FAD synthase from Archaea; the sequence shown may be one domain of the protein.

Target sequence: MKEILAAIWRQNFAGAGCSRESLETELKGCVTGEFTSALAKLEDEGLIVSEGRSISLSEAGRKMIRVVVCGGVFDILHPGHAFILGEAKSMGDVLVAIVARDSTVEKRKRIPIVPEDQRVEMVGQLKPVDAAVLGYEGDPLKIIEEIGPDVIALGPDQHHNVEQMRSSLGERGLNVEVRRISEFKACELNSTRSILERIIERNYPNPQGEI

Starting design, a 63-residue minibinder and the first baseline: MTIYTYEDANGEPVLVPMKQGLSDLTEEQRAQYEAYRVRAAEMAANPSPESRRLADELYGDLD

Here is the predicted structure of the unmutated complex.
């Protein structure tokens, strides 16, 4: 039941819209008869709205699921990224990963190794991630307004606290829960910096020869 | 799934599902996307203190 509501949310978020046919295609491997009766039940319960061929969530249907967002650079992917995204996914039914643009990162840190279009594509392939998007420059909360999440999951960075994010959301009129992920996954190469240092340390041979 | 996001000339959000990368954009959408990238770079050159703080909190140190 929640899986169907989550799929309706995702298809409407992606801008293509949601129909019975598009929903059935995404949820393939389901029992077709069981799928039809599940939709009828959701409509009877007032959780979905059908207008012609378009299906959307009612206000009540939207409340049955939790949408979580988690932001990050996600440059060179490592197990720490997958762990944090898995923790964020566990807070709800749908996880949208928000990937920082190159322009956002360049002024604060070194230029990312992986360009934003590749970073967002790779994040979108990670198992816990239901959708991956790029953030907007100039107004970091604009993408939050666009998604309309129930929860913002923040990584374990101790530099910024939950209260500052809550204050900014409140000033914008956004009613979003802010949660911190306090756990992390230790792994040998747990950052872009550590990966780069390993590459330099090993002094790999000239690519013209076979590696 | 992956979604291209940008703003058109009026500042309105545009979301395009990604299947094969930039080839999924129409010619007009690609022009809008490239124009947005230029504007994004200009905005990033001198961000407000609030914009910088919010970006730090949203994206953190997950790099």
């Amino acid at each position: 039941m929640k899986e169907i509501l989550a799929a309706i949310w995702r298809q409407n978020f992606a801008g293509a819209g949601c129909s019975r046919e598009s929903l059935e295609t995404e949820l393939k491997g389901c029992v077709t008869g069981e799928f039809t009766s599940a939709l009828a039940k959701l409509e009877d319960e007032g959780l979905i709205v059908s207008e012609g061929r378009s299906i959307s969530l009612s206000e009540a249907g939207r409340k049955m699921i939790r949408v979580v967002v988690c932001g990050g650079v996600f440059d060179i992917l490592h197990p720490g990224h997958a762990f944090i995204l898995g923790e964020a996914k566990s807070m709800g039914d749908v996880l949208v990963a928000i990937v920082a643009r190159d322009s956002t990162v360049e002024k604060r840190k070194r230029i990312p190794i992986v360009p934003e279009d590749q970073r967002v594509e790779m994040v979108g392939q990670l198992k816990p991630v239901d959708a991956a998007v790029l953030g907007y420059e100039g107004d970091p909360l604009k993408i939050i307004e666009e998604i309309g999440p129930d929860v913002i999951a923040l990584g374990p960075d101790q530099h910024h606290n939950v209260e500052q994010m809550r204050s900014s959301l409140g000033e914008r009129g956004l009613n979003v829960e802010v949660r911190r992920i306090s756990e992390f996954k230790a792994c040998e190469l747990n950052s872009t910096r550590s990966i780069l240092e390993r590459i330099i340390e090993r002094n790999y041979p000239n690519p013209q020869g076979e590696i | 799934m992956t979604i291209y996001t940008y703003e058109d000339a009026n500042g309105e959000p545009v979301l395009v599902p990604m299947k094969q990368g930039l080839s999924d954009l129409t010619e007009e959408q690609r022009a809008q996307y490239e124009a947005y990238r230029v504007r994004a770079a200009e905005m990033a050159a001198n961000p407000s203190p609030e914009s910088r703080r919010l970006a730090d909190e949203l994206y953190g140190d997950l790099d």

Every structure and every outcome on this page was computed, not measured: the effect of each mutation was inferred from how a structure prediction model scored the interface.

## Tyr33Val/Tyr36Asn/Glu57Tyr/Asp63Phe

This mutant underperformed the starting design in silico by a wide margin, so the baseline did not change. In the baseline, helix 1 of the binder supplied Tyr33, hydrogen-bonded to target Asp117, and Tyr36, which packed on Arg101 and hydrogen-bonded to the backbone of Glu137. Glu57 in helix 2 rested on His160, and Asp63 near the C-terminus formed a salt bridge with Lys109. The mutant was not placed reliably, so its new contacts cannot be read. Losing two tyrosines and an acid that paired with lysine probably hurt, but the four mutations were not separated.

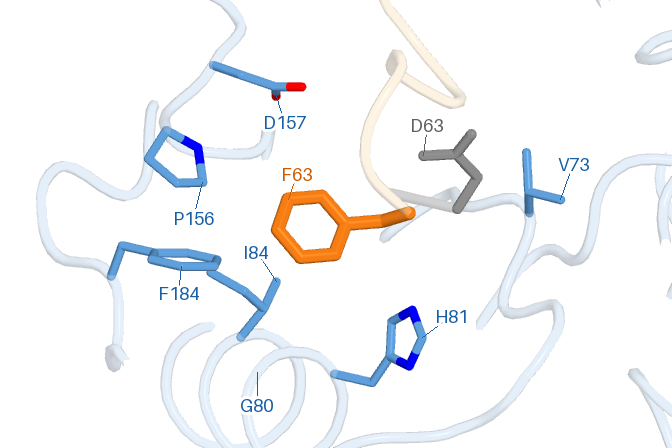
Close-up of Asp63Phe, with the old side chain in gray, the new one in orange and target residues, including Val73, His81 and Phe184, in blue. These views use one predicted model apiece and draw its polar contacts as dashes; only those that persist from model to model count as bonds in the text.

## Pro47Ser/Ser51Ala

This mutant outperformed the baseline in silico and became the new baseline. Pro47, in the loop before helix 2, had no lasting contact with the target; Ser47 came only lightly against Lys107. Ser51, in helix 2, had hydrogen-bonded to the backbone of Gly138, while Ala51 just grazed Gly138 and Pro140. Elsewhere, binder Arg53 lost its hydrogen bond to Ser168 and Glu57 its packing on His160. The contacts do not explain the gain, since more were lost than made.

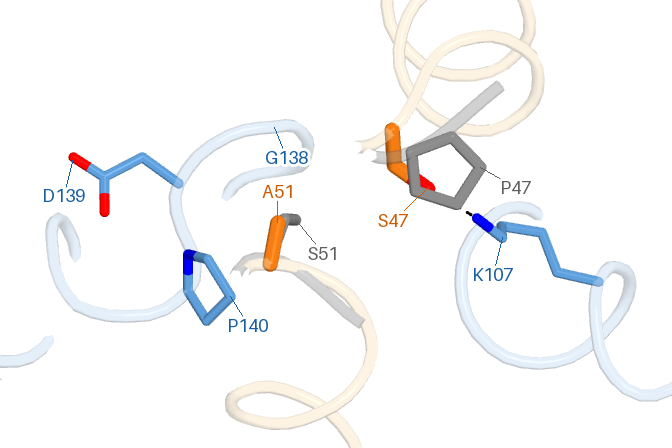
Close-up of Pro47Ser and Ser51Ala beside target residues Lys107, Gly138, Asp139 and Pro140.

## Ala44Val/Asp56Tyr

Predicted binding was much weaker, and the baseline stayed in place. Ala44, in helix 1, packed on Ser103 and Glu137 of the target; Val44 kept both and added Lys107. Asp56, in helix 2, had both packed on Arg108 and formed a salt bridge with it. Tyr56 still packed on Arg108, and on His159, but without a charge to pair. That lost pairing is a likely part of the drop, though the two mutations were made together.

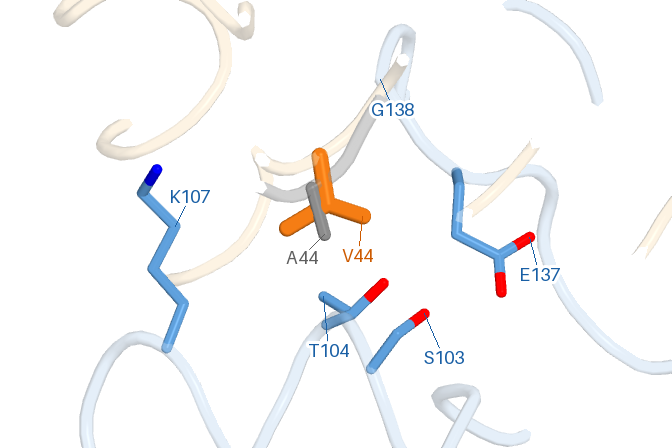
Close-up of Ala44Val, with target residues Ser103, Thr104, Lys107, Glu137 and Gly138.

## Glu7Leu/Met43Arg

The mutant was predicted to bind more weakly than the baseline, which was kept. Glu7, in the binder's first strand, packed on Tyr136 and Lys142 and formed a salt bridge with Lys142. Leu7 retained the packing but, being uncharged, not the salt bridge, which may account for some of the loss. In helix 1, Met43 had packed on Glu137 and Gly138; Arg43 held on to Glu137 alone, with no salt bridge modelled. The share of each mutation is unknown.

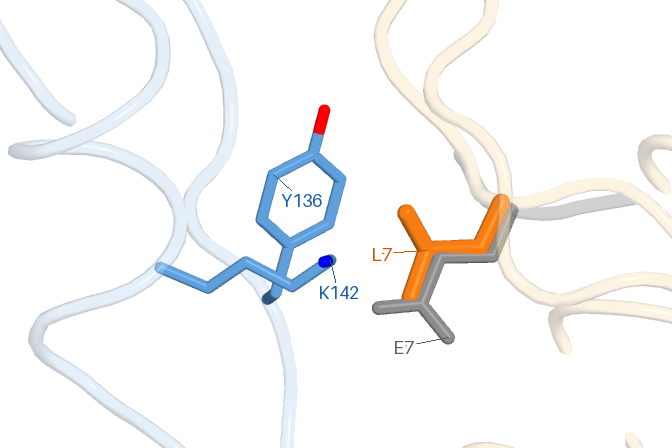
Close-up of Glu7Leu next to target residues Tyr136 and Lys142.

## Gly11Ala/Leu22Phe/Glu57Ser/Leu62Ala

Predicted affinity fell sharply, and the baseline was unchanged. The backbone of Gly11, in strand 2, had hydrogen-bonded to Lys142, and Glu57 packed on Asn161 and Met165 of the target. Leu22 and Leu62, both in loops, made only slight contacts, with Asp117 and with Val73 and Arg108 respectively. No dependable pose came out for the mutant. Serine is much shorter than glutamate, so reach may have been lost at position 57, but the set does not show which mutation mattered.

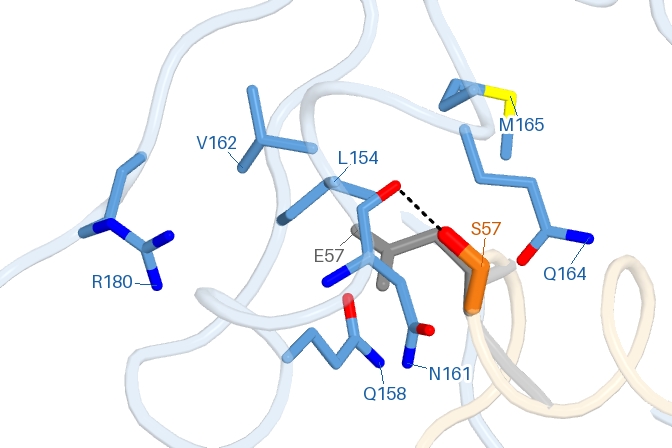
Close-up of Glu57Ser, with target residues including Asn161, Gln164 and Met165.

## Tyr4Pro/Ala55Glu

In silico, this mutant did far worse than the baseline, which carried on. Tyr4, in strand 1, had only a light contact with target Asp117, and Ala55, in helix 2, packed on Pro140. The model could not settle the mutant at the site. So little contact was at stake that contacts alone do not account for the size of the fall. Proline fits poorly within a strand, which may have disturbed the binder's edge, but Ala55Glu was changed at the same time.

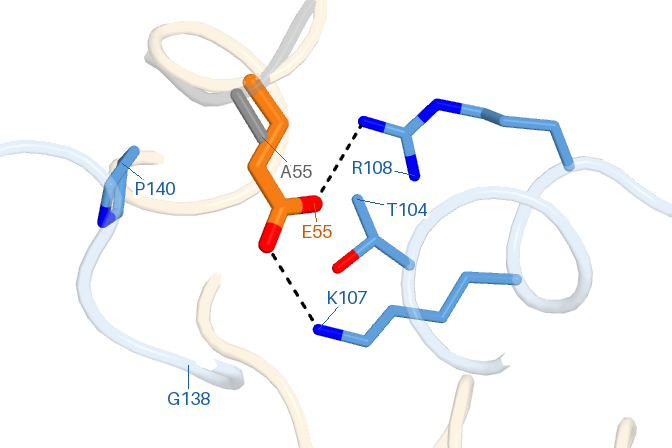
Close-up of Ala55Glu, with target residues Thr104, Lys107, Arg108, Gly138 and Pro140.

## Tyr33Asn/Ala44Asp

Predicted binding was weaker, and the baseline held. Tyr33 lost its hydrogen bond to target Asp117, as Asn33 made no lasting contact. Asp44 still packed on Ser103 and Glu137 and gained a hydrogen bond to Ser103, but it set a negative charge close to that of Glu137. This repulsion plausibly outweighed the new bond. Binder Tyr4 picked up a hydrogen bond to Asp117, which did not make up the difference.

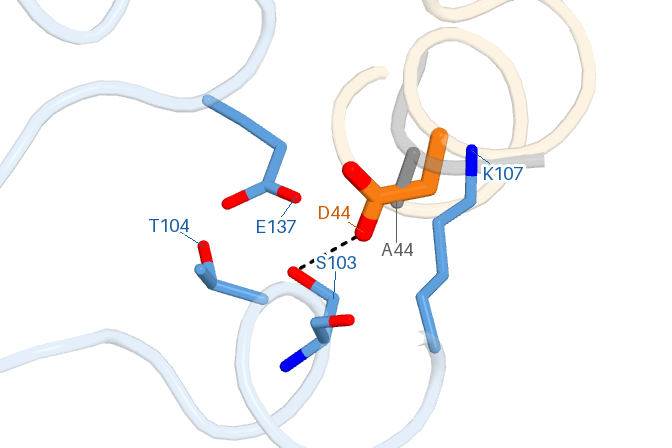
Close-up of Ala44Asp among target residues Ser103, Thr104, Lys107 and Glu137.

## Tyr36Lys/Leu54Ile

The mutant underperformed in silico by a large margin, leaving the baseline as it was. Tyr36 had packed on Arg101 and hydrogen-bonded to the backbone of Glu137. Leu54, in helix 2, packed on Pro140, Leu141 and Ser168. Neither replacement can be judged from its contacts, because the modelled pose was unreliable. Lysine would bring a positive charge towards Arg101 where an aromatic ring had been, a probable cost; isoleucine is as greasy as leucine, but shaped differently.

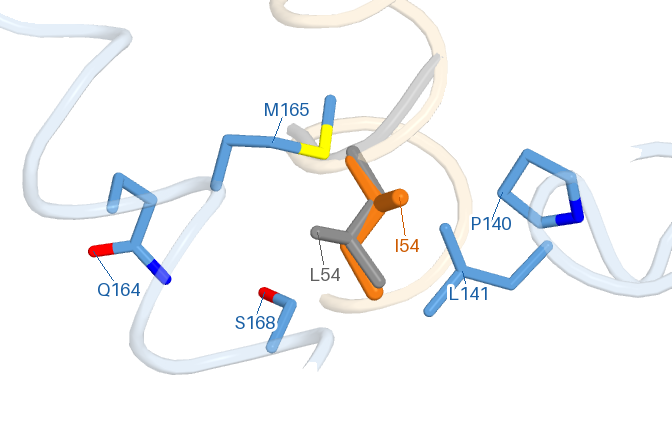
Close-up of Leu54Ile, with target residues Pro140, Leu141, Gln164, Met165 and Ser168.

## Glu57Ile/Tyr59Glu

Predicted affinity dropped steeply, and the baseline was retained. Tyr59, at the end of helix 2, packed against a broad patch of the target: Gly71, Gly72, Ile98, Val99, Ala100 and Thr104. Glu57 lay on Asn161 and Met165. With the mutant, the model lost its confidence in how the binder sat. A charged glutamate is poorly suited to that largely nonpolar patch, which may explain much of the fall, though Glu57Ile could have contributed.

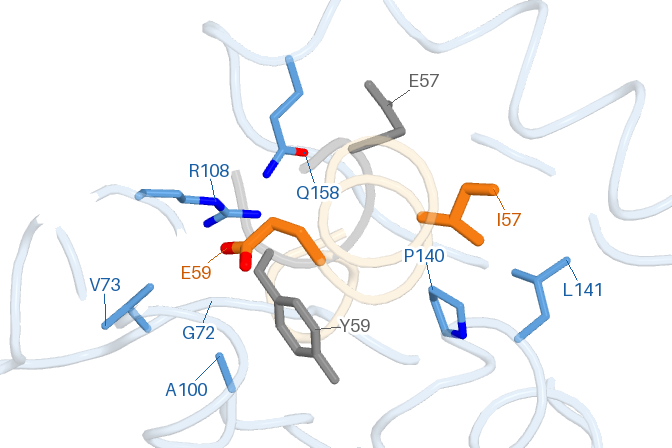
Close-up of Tyr59Glu and Glu57Ile, the mutant laid onto the earlier design's pose, with target residues including Gly72, Ala100 and Leu141.

## Met1Phe/Glu57Arg

This mutant was predicted to bind far more weakly, so the baseline remained. Met1 began the binder's first strand, sharing backbone hydrogen bonds with target Asp130 and Ala132 while its side chain packed on Ala131. Glu57 packed on Asn161 and Met165. The mutant's contacts were too uncertain to interpret. Phenylalanine is bulkier than methionine and may not have fitted the same space, but the charge reversal at position 57 is an equally open possibility.

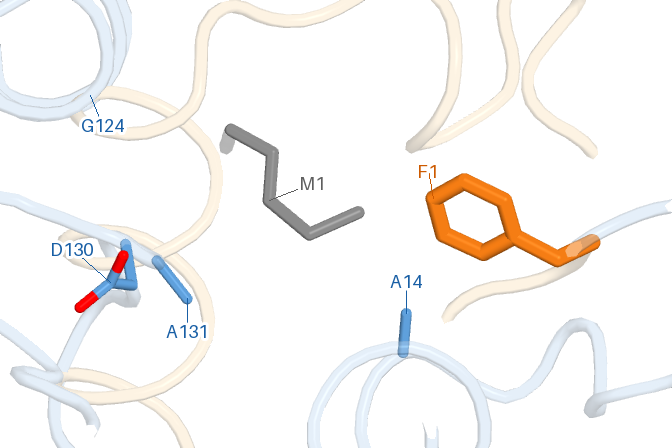
Close-up of Met1Phe, the mutant laid onto the earlier design's pose, with target residues Ala14, Gly124, Asp130 and Ala131.

## Ala44His/Asp61Met

In silico the mutant underperformed the baseline, which was carried forward unchanged. Compared with Ala44, His44 reached further, packing on Thr104, Lys107 and Glu137 and hydrogen-bonding to Glu137, but it gave up Ser103. Asp61, in the C-terminal loop, had only skimmed Asp157; Met61 packed on Val73, Val105 and Arg108, and its backbone hydrogen-bonded to Arg108. Binder Asp63 also gained a salt bridge with Arg108. These added contacts do not explain the weaker prediction.

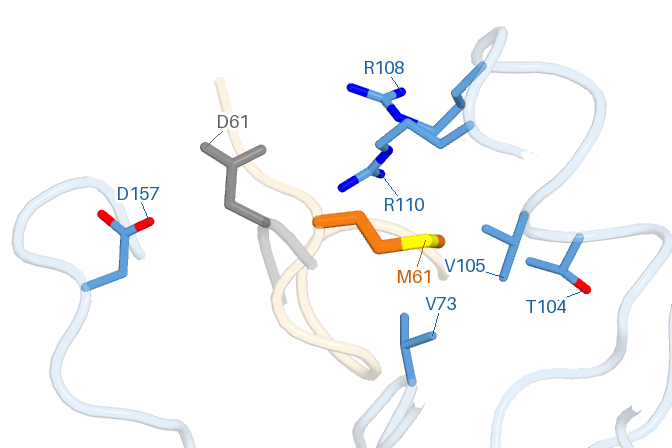
Close-up of Asp61Met, with target residues including Val73, Val105, Arg108 and Asp157.

## Pro17Ile/Glu50Tyr/Glu57Gln/Asp63Ser

Predicted binding was far weaker, and the baseline persisted. Pro17, in strand 2, packed on Ala14 of the target; Glu50, in helix 2, sat uncomfortably close to Glu171, a like charge; Glu57 packed on Asn161 and Met165; and the backbone of Asp63 hydrogen-bonded to Thr192. The mutant had no trustworthy pose. Removing Glu50 should have eased a repulsion, so the harm presumably came from elsewhere in the set, perhaps from the two other lost acids.

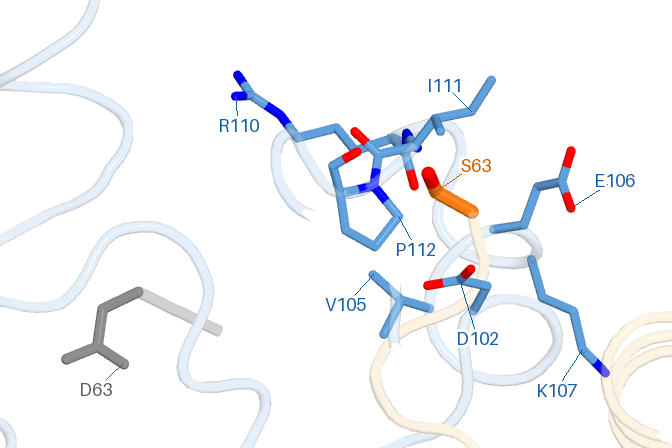
Close-up of Asp63Ser, the mutant laid onto the earlier design's pose, with target residues including Asp102, Lys107 and Arg110.

## Glu7Arg/Leu15Glu/Arg37Glu/Arg53Lys

The mutant fell far short of the baseline in silico, and the baseline was kept. Glu7 had paired with target Lys142, and Arg37, in helix 1, with Glu116. Leu15, in strand 2, packed on Phe13 and Glu146, while Arg53 made slight contact with Gln164. No contacts could be assigned with confidence afterwards. Three of the mutations would face like charges, Arg7 with Lys142, Glu15 with Glu146 and Glu37 with Glu116, and that repulsion is the likeliest cause.

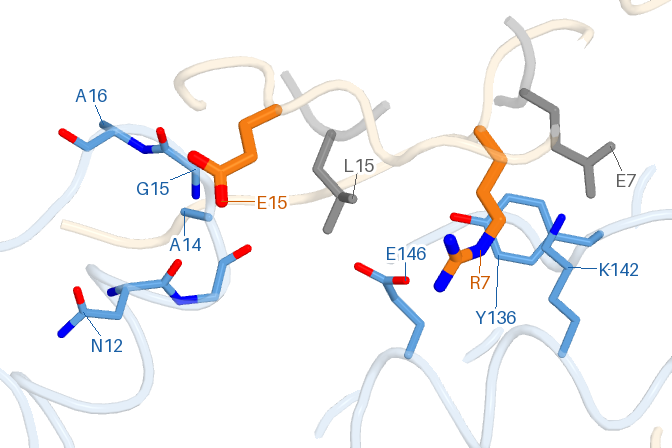
Close-up of Glu7Arg and Leu15Glu, the mutant laid onto the earlier design's pose, with target residues including Phe13, Lys142 and Glu146.

## Thr2Gln/Asp63Ala

Predicted affinity fell a long way, and the baseline stood. Thr2, in strand 1, had packed on Val120 and Glu121 and hydrogen-bonded to the backbone of Val120. Gln2 packed on Glu121 and Gly124 instead, without that bond. Asp63 had offered a backbone hydrogen bond to Thr192, but Ala63 had no lasting contact, and binder Thr5 came away from Val133. Losing anchors at both ends of the binder may explain the fall, though not which end counted more.

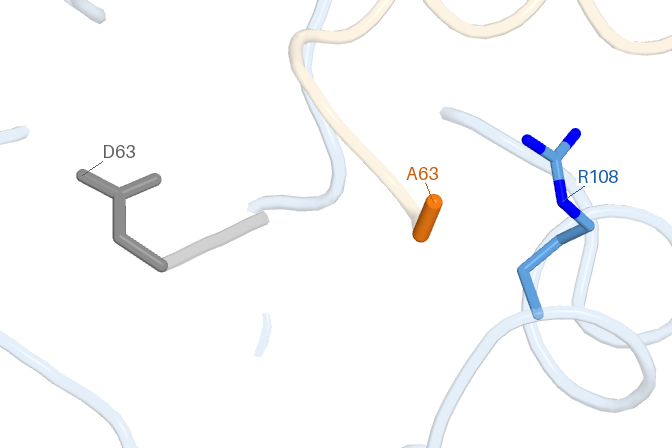
Close-up of Asp63Ala, the old binder laid onto the new pose, with target residue Arg108.

## Met43Phe/Ala55Gly

This mutant, too, was predicted to bind much more weakly than the baseline, which did not move. Phe43 still packed on Glu137 but lost Gly138, which Met43 had also covered. Gly55 made only a faint contact with Arg108 and Pro140, where Ala55 had packed on Pro140. Further off, binder Thr2 lost its hydrogen bond to the backbone of Val120. These losses look small beside the size of the drop, which the contacts only partly explain.

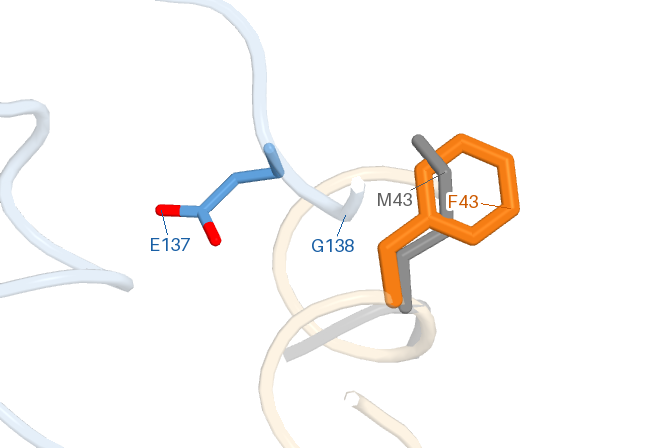
Close-up of Met43Phe, with target residues Glu137 and Gly138.

## Leu54Lys/Tyr59Phe

Predicted binding weakened greatly, and the baseline was left in place. Leu54 had packed on Pro140, Leu141 and Ser168, and Tyr59 on the patch from Gly71 to Thr104. The mutant could not be positioned reliably. Phe59 keeps the aromatic ring and loses only the hydroxyl, whereas Lys54 puts a charge where a nonpolar side chain had packed. The lysine therefore seems the likelier culprit, but this was not isolated.

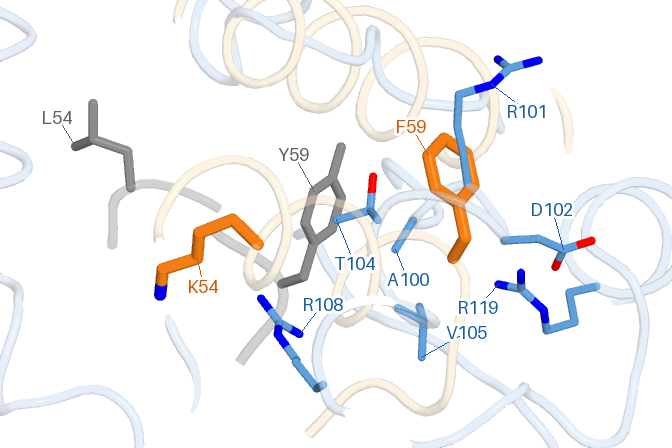
Close-up of Tyr59Phe and Leu54Lys, the mutant laid onto the earlier design's pose, with target residues including Ala100, Thr104 and Arg108.

## Tyr6His/Arg37Phe

In silico, the mutant was much poorer than the baseline, which again remained. Tyr6, in strand 1, had touched target Tyr136 only slightly. Arg37 carried the larger role, a salt bridge with Glu116. The prediction gave no pose firm enough to show what replaced them. Phenylalanine has no charge to offer Glu116, so the lost pairing probably mattered, with Tyr6His a possible second factor.

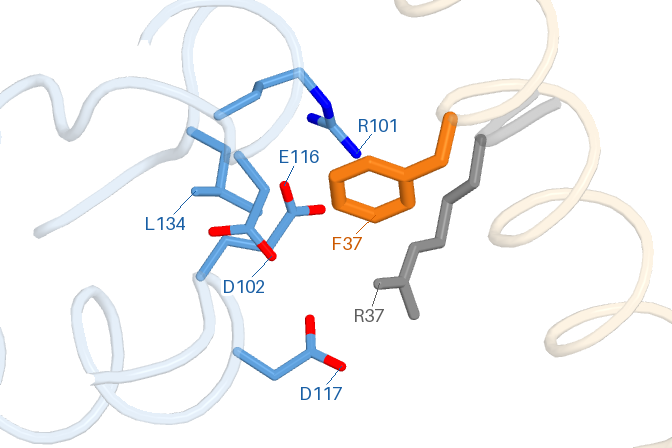
Close-up of Arg37Phe, the mutant laid onto the earlier design's pose, with target residues including Asp102, Glu116 and Asp117.

## Met18Ala/Lys19Glu/Gln20Gly/Leu22Met

The mutant was predicted to bind more tightly than the baseline and replaced it. All four mutations lay in the loop between strand 2 and helix 1. Met18 had packed on target Glu121, and Ala18 made no lasting contact. Glu19 and Gly20, at positions previously clear of the target, now lightly met Glu121. Met22 packed on Asp117, which Leu22 had only brushed. Binder Tyr4 also packed on Asp117 and hydrogen-bonded to its backbone. The firmer contact with Asp117 may have helped, but no single mutation can be credited.

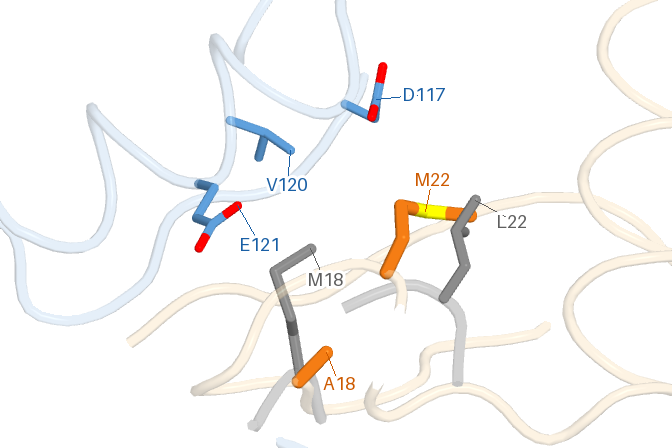
Close-up of Leu22Met and Met18Ala, with target residues Asp117, Val120 and Glu121.

## The best design

The last mutant was the best overall. It combined Pro47Ser/Ser51Ala with the four loop mutations, and its predicted binding was far stronger than that of the starting design.

Final design: MTIYTYEDANGEPVLVPAEGGMSDLTEEQRAQYEAYRVRAAEMAANSSPEARRLADELYGDLD

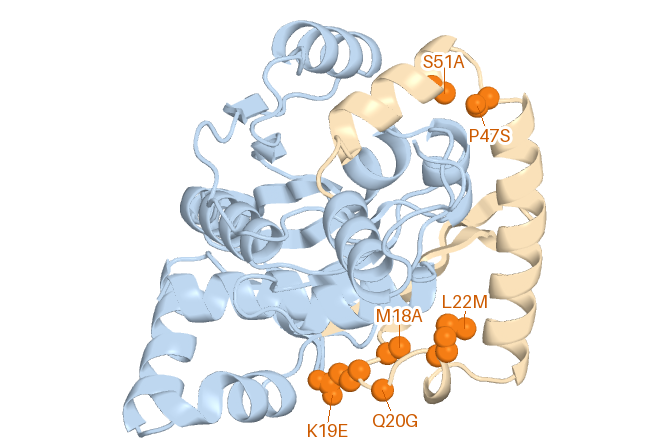
The whole final complex, with the target in pale blue, the binder in pale orange and the side chains that differ from the start as orange spheres.

## What this target wants from a binder

The predictions favor a binder whose first strand pairs with the target's backbone around Asp130 to Ala132, with nonpolar Met1 and Ile3 facing Ala14, Ala131 and Val133. Ile3 was never varied, so its role rests on contacts alone.

Charge should complement the target. An acid at position 7 suits Lys142, and a base at 37 suits Glu116 and Asp102; both replacements tried at each position accompanied weaker predictions. Acids at 56 and 63 suit the arginines and lysines near the C-terminal end of the binder.

In the helices, the predictions favor tyrosine at 33, 36 and 59, leucine at 54 and a small alanine at 44, where valine, aspartate and histidine all came with losses. Glu57 is best kept: every replacement accompanied a large drop, though always alongside other mutations.

What to avoid is like charge near Lys142, Glu116, Glu137 or Glu146, and charge against the nonpolar patch under Tyr59. The loop at 18 to 22 and positions 47 and 51 seem the most open to change. Extra contacts alone are a poor guide, as Ala44His/Asp61Met showed.